# Designing a minibinder for lumazine synthase

The target is 6,7-dimethyl-8-ribityllumazine synthase from Actinomycetes, possibly just one domain of it.

Target sequence: MAGSKKTPEAPLDASGLRIAIVVAEFNARITERLLEGARECLAKDGVPDEAVVVVRVPGSFELPLAAQILAGRGVDAIVALGCVVRGDTPHFEYVSQAATYGLQRVALDTGVPVAFGVLTTEDFAQAEARAGGAEGNKGSDAAQTAIEMALLLRSTKS

Starting binder sequence: MREIADFDPDEDELTPEEREERIRILKERFLEFYSGIASEEQIEEVMADRAEFFKNPKYLKLFLL

Computed backbone of the complex, before any changes:
């Protein structure tokens, strides 16, 4: 439903889900805010704290390999969090491409949803706006997507 | 909220030789994983940028599990 709900619905019941978060440490002042947003979203939808595992990696380039490892560990979905800023992140173009490609590949290869909470921006102001600023929190959005996809998959059978 | 330790069953420090071997194995995994997307030179440059992170054995152990 493309955001056209007329009546607020109760938060999703995610109490049975196991969620992994992989978060890049590069640009931590941004990625920690993404993580905060993701944690708040998971808690609001009823994912118990003990059902969430957080894995920290050096940068966005490492996110897909870590996600692949976690997808093999019985999680229902993965939230990938990172921040790549042009002019700040060394090798911006191929780090951005590798993270995007790799996270997509993990989801397709494993069948475990991988929600994309990686900011790729032209500057820090854009990143800050999307990490709890005027444009919302991409980490929170990714966590919500992860829950929705995990529940969708549980509701369907092959 | 559980921390990364749930996926790191061994926190013993690595010898310099063990660390170098695990870095080499990690590079080979990146080469395989990113085949066609990143060159060996690009992977080496990224890994060099992370040298301080890879001094912490937690990151090396995670990627080899």

All structures and outcomes here are computed rather than measured, so real binding may differ.

## Trial 1: F30A

Q: Does the mutation F30A do anything to binding at all?

A: Not really; it is predicted to be about neutral. In the binder's first helix, F30 rests against target F61, E62 and L65, whereas alanine only grazes F61 and L65. Binder F33 and Y34 now reach target L65, which may compensate for the missing ring. The starting design stays.

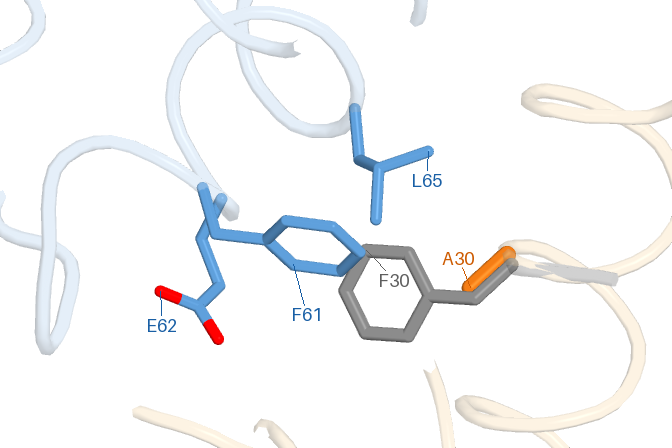
F30A beside target F61, E62 and L65, with the old side chain gray, the new one orange and target residues blue. Each close-up shows one of several predicted models, with close polar atoms joined by dashes; a bond that most other predictions lack is treated as absent in the text.

## Trial 2: F33Q, D49Y and Y59Q

Q: If a variant with F33Q, D49Y and Y59Q were built, would it beat the starting design?

A: Probably not; it is predicted to fall far short. Originally, binder F33 lies against target P64, Q68, G102, R105 and V106, binder D49 hydrogen-bonds to target H91, and binder Y59 covers target R56 to P58 while hydrogen-bonding to E25. The variant cannot be placed reliably. Losing aromatic surface could explain this, but no single mutation can be blamed.

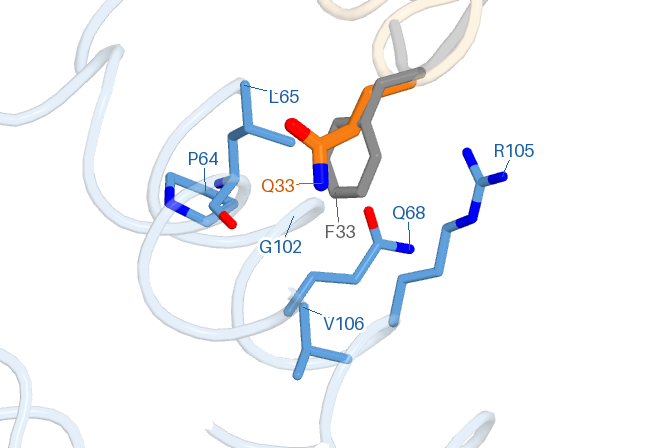
F33Q with target P64, Q68, R105 and V106.

## Trial 3: R50F

Q: Does R50F compromise binding?

A: Yes, predicted binding suffers. From the binder's second helix, R50 touches target P58 and forms a salt bridge with target E62. The variant's position on the target is uncertain, but phenylalanine has no charge to offer a carboxylate, so the missing bridge is a likely cause.

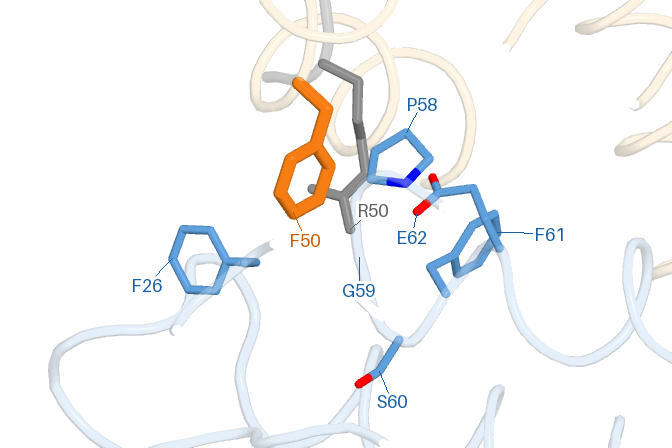
R50F with target P58, F61 and E62.

## Trial 4: M1R, R2F and V46W

Q: May I ask whether M1R, R2F and V46W loosen the binder's hold?

A: Yes, the modelled hold is reduced. The binder's first two residues hardly engage the target, while its V46 nestles against target F61 and Y94. Tryptophan may be too bulky there, though that remains a guess with three mutations and no dependable model of the complex.

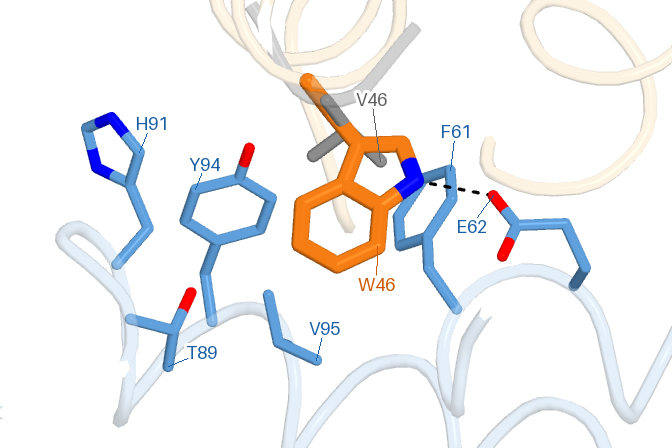
V46W with target F61, H91, Y94 and V95.

## Trial 5: L26I and R29L

Q: Do L26I and R29L make any difference to binding?

A: Yes, they are expected to weaken it. Both sit in the binder's first helix, where L26 brushes target L65 and R29 leans on it. A leucine at 29 might seem a natural partner for that nonpolar residue, yet no trustworthy bound arrangement emerges. The contacts leave this loss unexplained.

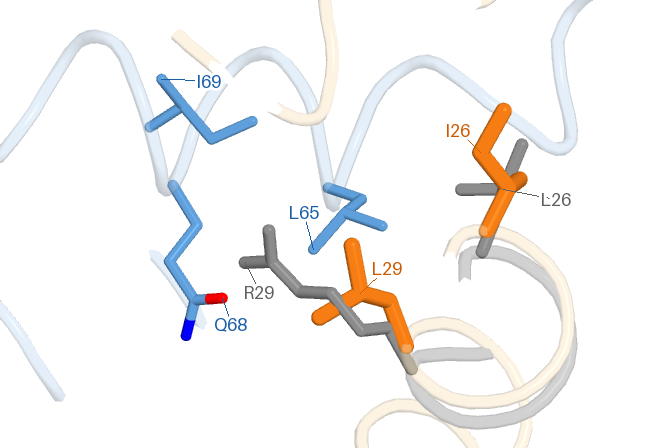
R29L and L26I near target L65, Q68 and I69.

## Trial 6: A38L, V46I and F54Y

Q: Would a variant with A38L, V46I and F54Y outdo the starting design?

A: Most likely, yes; predicted binding improves. In a binder loop, A38 has no lasting contact, but leucine reaches target F61 and Y94. Binder I46 keeps valine's contact with target F61 and trades Y94 for H91 and V95. Binder Y54 stays against target P58, and its hydroxyl adds a hydrogen bond to target E62.

Fuller nonpolar packing and the added polar partner could both help, and their shares cannot be separated. All three mutations are carried forward.

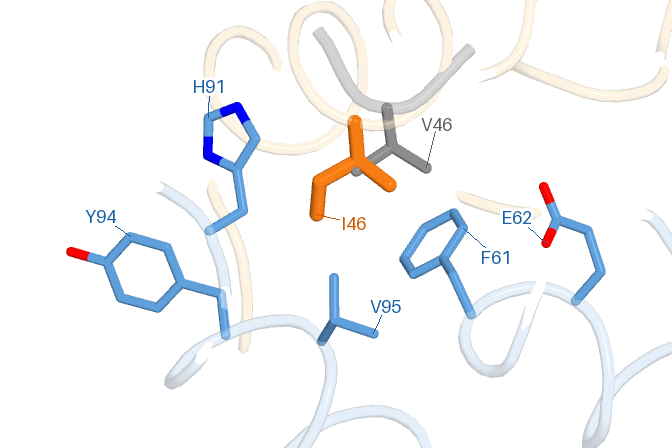
V46I with target F61, H91, Y94 and V95.

## Trial 7: I37D, R50Y and L65F

Q: Tell me, do I37D, R50Y and L65F compromise binding?

A: Yes, severely, according to the prediction. The binder's loop residue I37 lies against target Y101, and aspartate gives up that contact. Tyrosine at binder 50 touches target F26, P58, G59 and E62 but cannot form the salt bridge. At the binder's end, F65 rests on target R73, replacing a backbone hydrogen bond. The new aromatic contacts apparently fail to repay the losses.

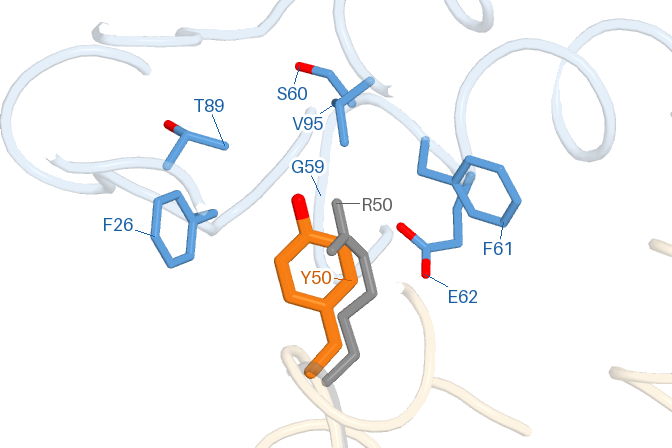
R50Y with target F26, G59, F61 and E62.

## Trial 8: I4F, Y34Q and R50F

Q: Do I4F, Y34Q and R50F reduce how well the binder holds on?

A: Yes, the predicted hold is much poorer. Binder I4 only skims target V53, but binder Y34 hydrogen-bonds to the backbone of target F61 and contacts F61, A98 and Y101. The variant has no reliable placement. R50F was already unfavorable alone, and removing the tyrosine ring may add to the damage.

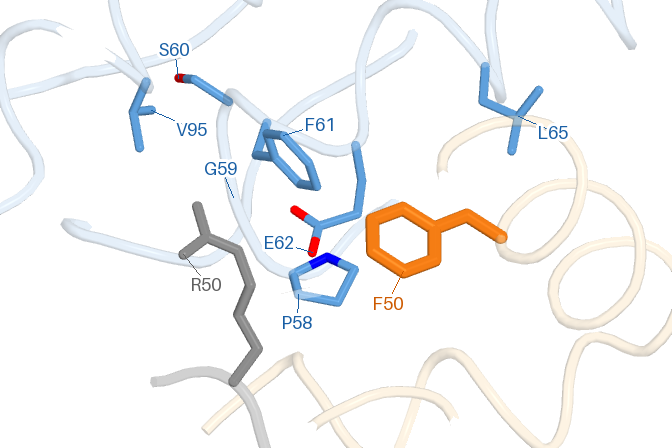
R50F, with the variant laid onto the earlier design's pose, near target P58, F61 and E62.

## Trial 9: Y34A

Q: Does Y34A, by itself, do anything to binding?

A: Yes, it weakens predicted binding. Alanine keeps neither the binder tyrosine's hydrogen bond to the target F61 backbone nor its contacts with F61, A98 and Y101. A new hydrogen bond from binder R29 to target Q68 is evidently insufficient. Tyrosine probably suits this site because it offers both a broad ring and a polar tip.

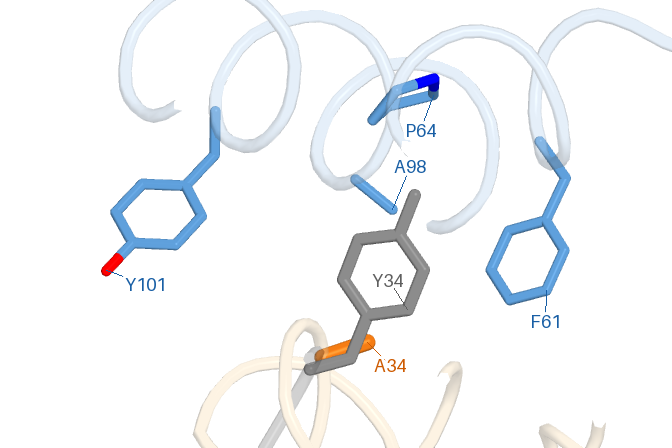
Y34A with target F61, P64, A98 and Y101.

## Trial 10: D49Q

Q: If the D49Q variant were built, would it beat the best design so far?

A: Probably not; they are predicted to be about even. Here binder D49 hydrogen-bonds to target T89, and glutamine does the same. That suggests a neutral polar group can serve as well as a negative charge. D49 stays.

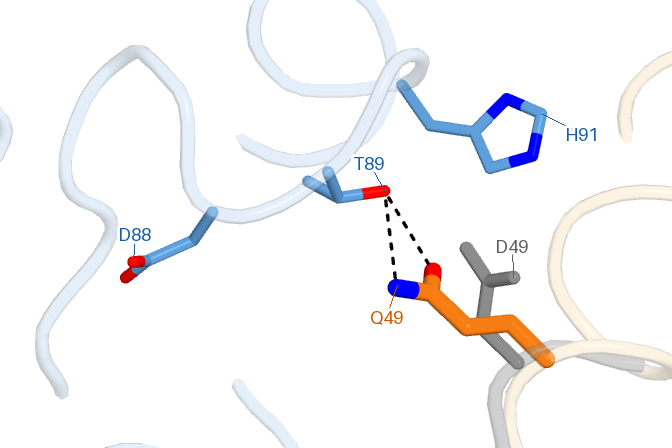
D49Q with target D88, T89 and H91.

## Trial 11: E32H, I46V and Y59W

Q: Is binding compromised by E32H, I46V and Y59W?

A: No, predicted binding is essentially intact. Binder E32 scarcely meets target R105, whereas histidine lies against it and forms hydrogen bonds. Valine at binder 46 trades target V95 for Y94, and tryptophan at 59 covers target E25 and R56 to P58, as tyrosine does. Meanwhile, binder D49 loses its bond to target T89. Gains and losses may cancel, and none of these mutations is kept.

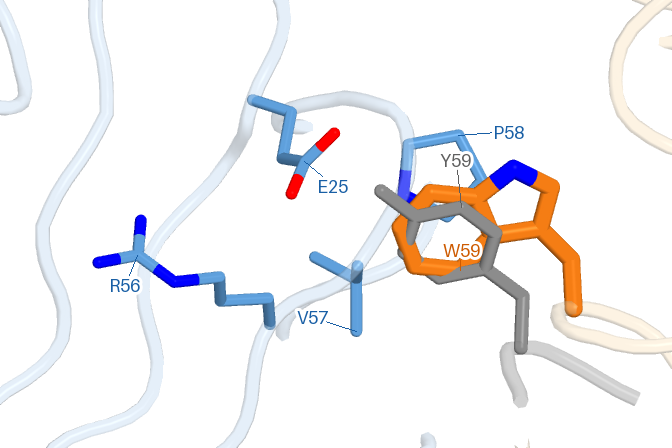
Y59W with target E25, R56, V57 and P58.

## Trial 12: F7I and I43V

Q: If you don't mind my asking, do F7I and I43V loosen the hold?

A: No, the computed hold becomes firmer. Binder position 7, in a loop, has no persistent target contact with either side chain. In the second helix, shortening I43 to valine leaves only a light touch on target F61. These contacts do not explain the gain. Both mutations join the best design so far.

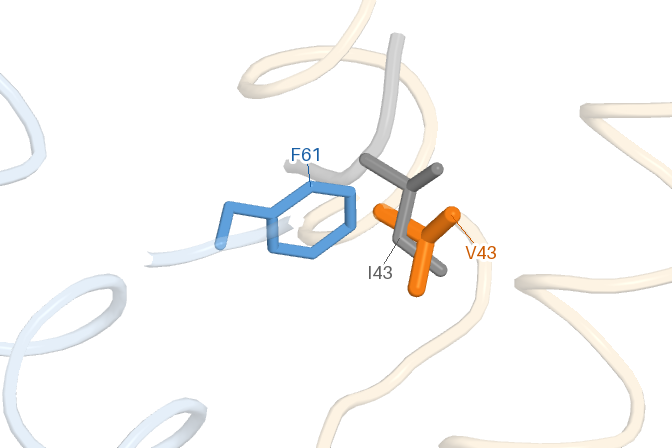
I43V beside target F61.

## Trial 13: F30M, S35D and R50V

Q: Do F30M, S35D and R50V have any effect on binding?

A: Yes, they are predicted to weaken it greatly. Binder M30 preserves phenylalanine's contacts with target F61, E62 and L65. However, D35 loses the backbone hydrogen bond that serine makes with target R105, and V50 touches only target P58, abandoning F61 and the E62 salt bridge. These losses look the likelier causes, though neither is isolated here.

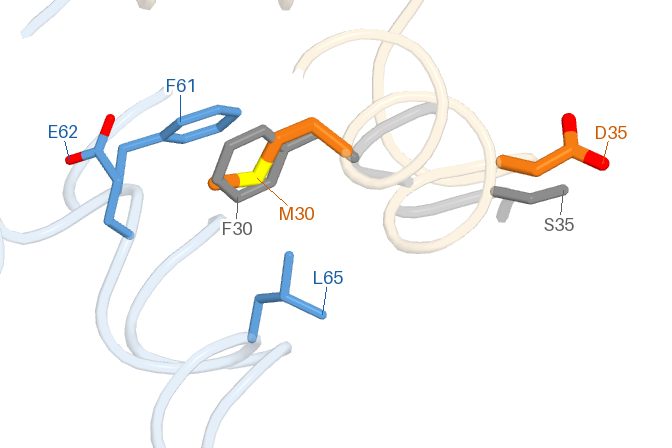
F30M and S35D, with target F61, E62 and L65.

## Trial 14: D49Y and R50Y

Q: Would a variant carrying D49Y and R50Y beat the best design so far?

A: Probably not; the prediction puts it far behind. Binder Y49 exchanges hydrogen bonds to target T89 and H91 for contact with F26 and P90. Binder Y50 touches target F26, G59 and E62 without a salt bridge. Every variant lacking R50 has fared worse, which suggests that its charge pairing matters more than extra ring surface.

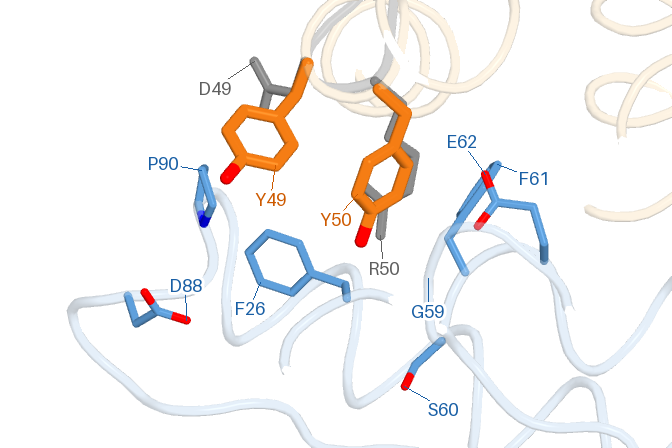
R50Y and D49Y with target F26, G59, E62 and P90.

## Trial 15: F33E

Q: Tell me whether F33E compromises binding.

A: Yes, the predicted loss is large. Binder F33 spreads across target P64, Q68, G102 and V106. Glutamate retains only P64 and the backbone hydrogen bond to target R105, and forms no salt bridge with that arginine. This largely nonpolar patch seems to need a hydrophobic side chain, consistent with the poor showing of the variant containing F33Q.

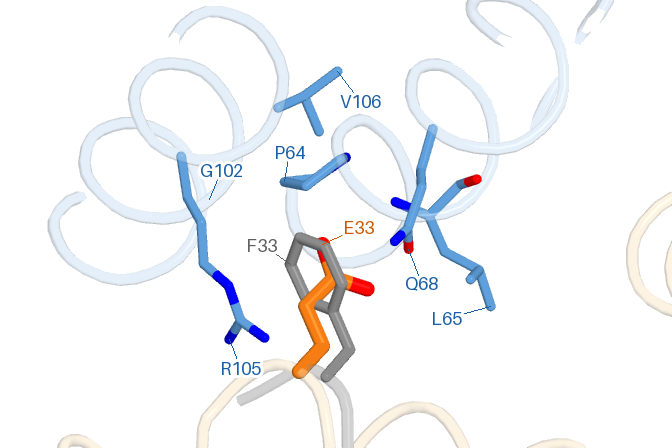
F33E with target P64, Q68, G102, R105 and V106.

## Trial 16: R22Y

Q: Does R22Y reduce the binder's grip on the target?

A: No, the grip is predicted to tighten. Neither residue at this position in the binder's first helix stays in touch with the target. Elsewhere, binder I37 and L38 gain contact with target Q97, and I46 with Y94, while hydrogen bonds to target Y94 and T89 disappear. The benefit may be indirect, and its cause is unclear. R22Y is carried forward.

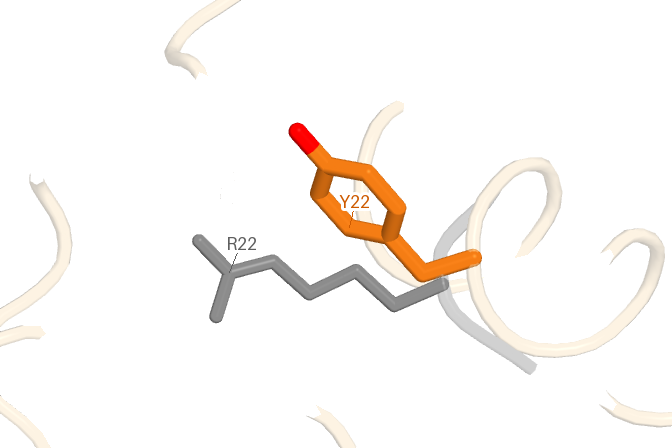
R22Y, with no target residue close enough to be drawn.

## Trial 17: F30Y

Q: Does F30Y do anything to binding at all?

A: Yes, it sharply weakens predicted binding. Binder Y30 still touches target F61 and L65 but loses E62, and the backbone hydrogen bonds of binder S35 and I37 to the target vanish. Since alanine was tolerated in the starting design, the ring seems dispensable. The trouble may instead be a hydroxyl forced into a snug, mostly nonpolar space.

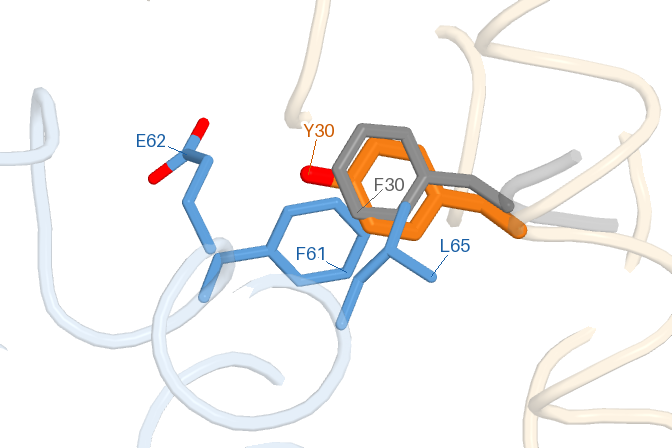
F30Y with target F61, E62 and L65.

## Trial 18: F53W

Q: Assuming the F53W variant were built, would it beat the best design so far?

A: Probably not; their predicted binding is about level. In the binder's second helix, F53 rests on target P58, and tryptophan also reaches target E25. There seems to be room for a larger ring but little reward, so F53 stays.

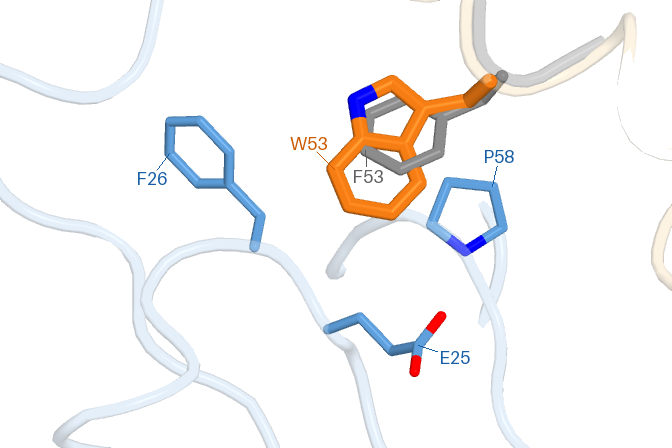
F53W with target E25, F26 and P58.

## What this target wants from a binder

The best design overall comes from trial 16 and carries F7I, R22Y, A38L, I43V, V46I and F54Y. It is predicted to bind far better than the starting design, and its interface is modelled with confidence.

Final binder sequence: MREIADIDPDEDELTPEEREEYIRILKERFLEFYSGILSEEQVEEIMADRAEFYKNPKYLKLFLL

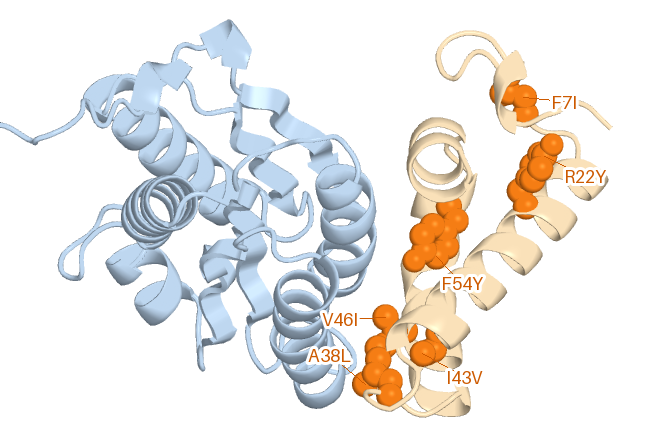
The final complex, with the target pale blue, the binder pale orange and side chains that differ from the start as orange spheres.

The predictions favor a hydrophobic cluster around target F61, supplied by binder F30, Y34, L38, I46 and M47, with L38 and I46 extending to target Y94. Binder F33 covers the patch from target P64 to V106, and I37 meets target Y101. Aromatic residues at binder 53 and 59 lie against target P58, where tryptophan also appears acceptable.

They also favor well-placed polar partners: binder R50 and Y54 for target E62, the Y34 hydroxyl for the target F61 backbone, and aspartate or glutamine at binder 49 near target T89 and H91. The clearest things to avoid are replacing R50 with an uncharged residue, putting an acid at 33, trimming Y34 to alanine and adding a hydroxyl to F30.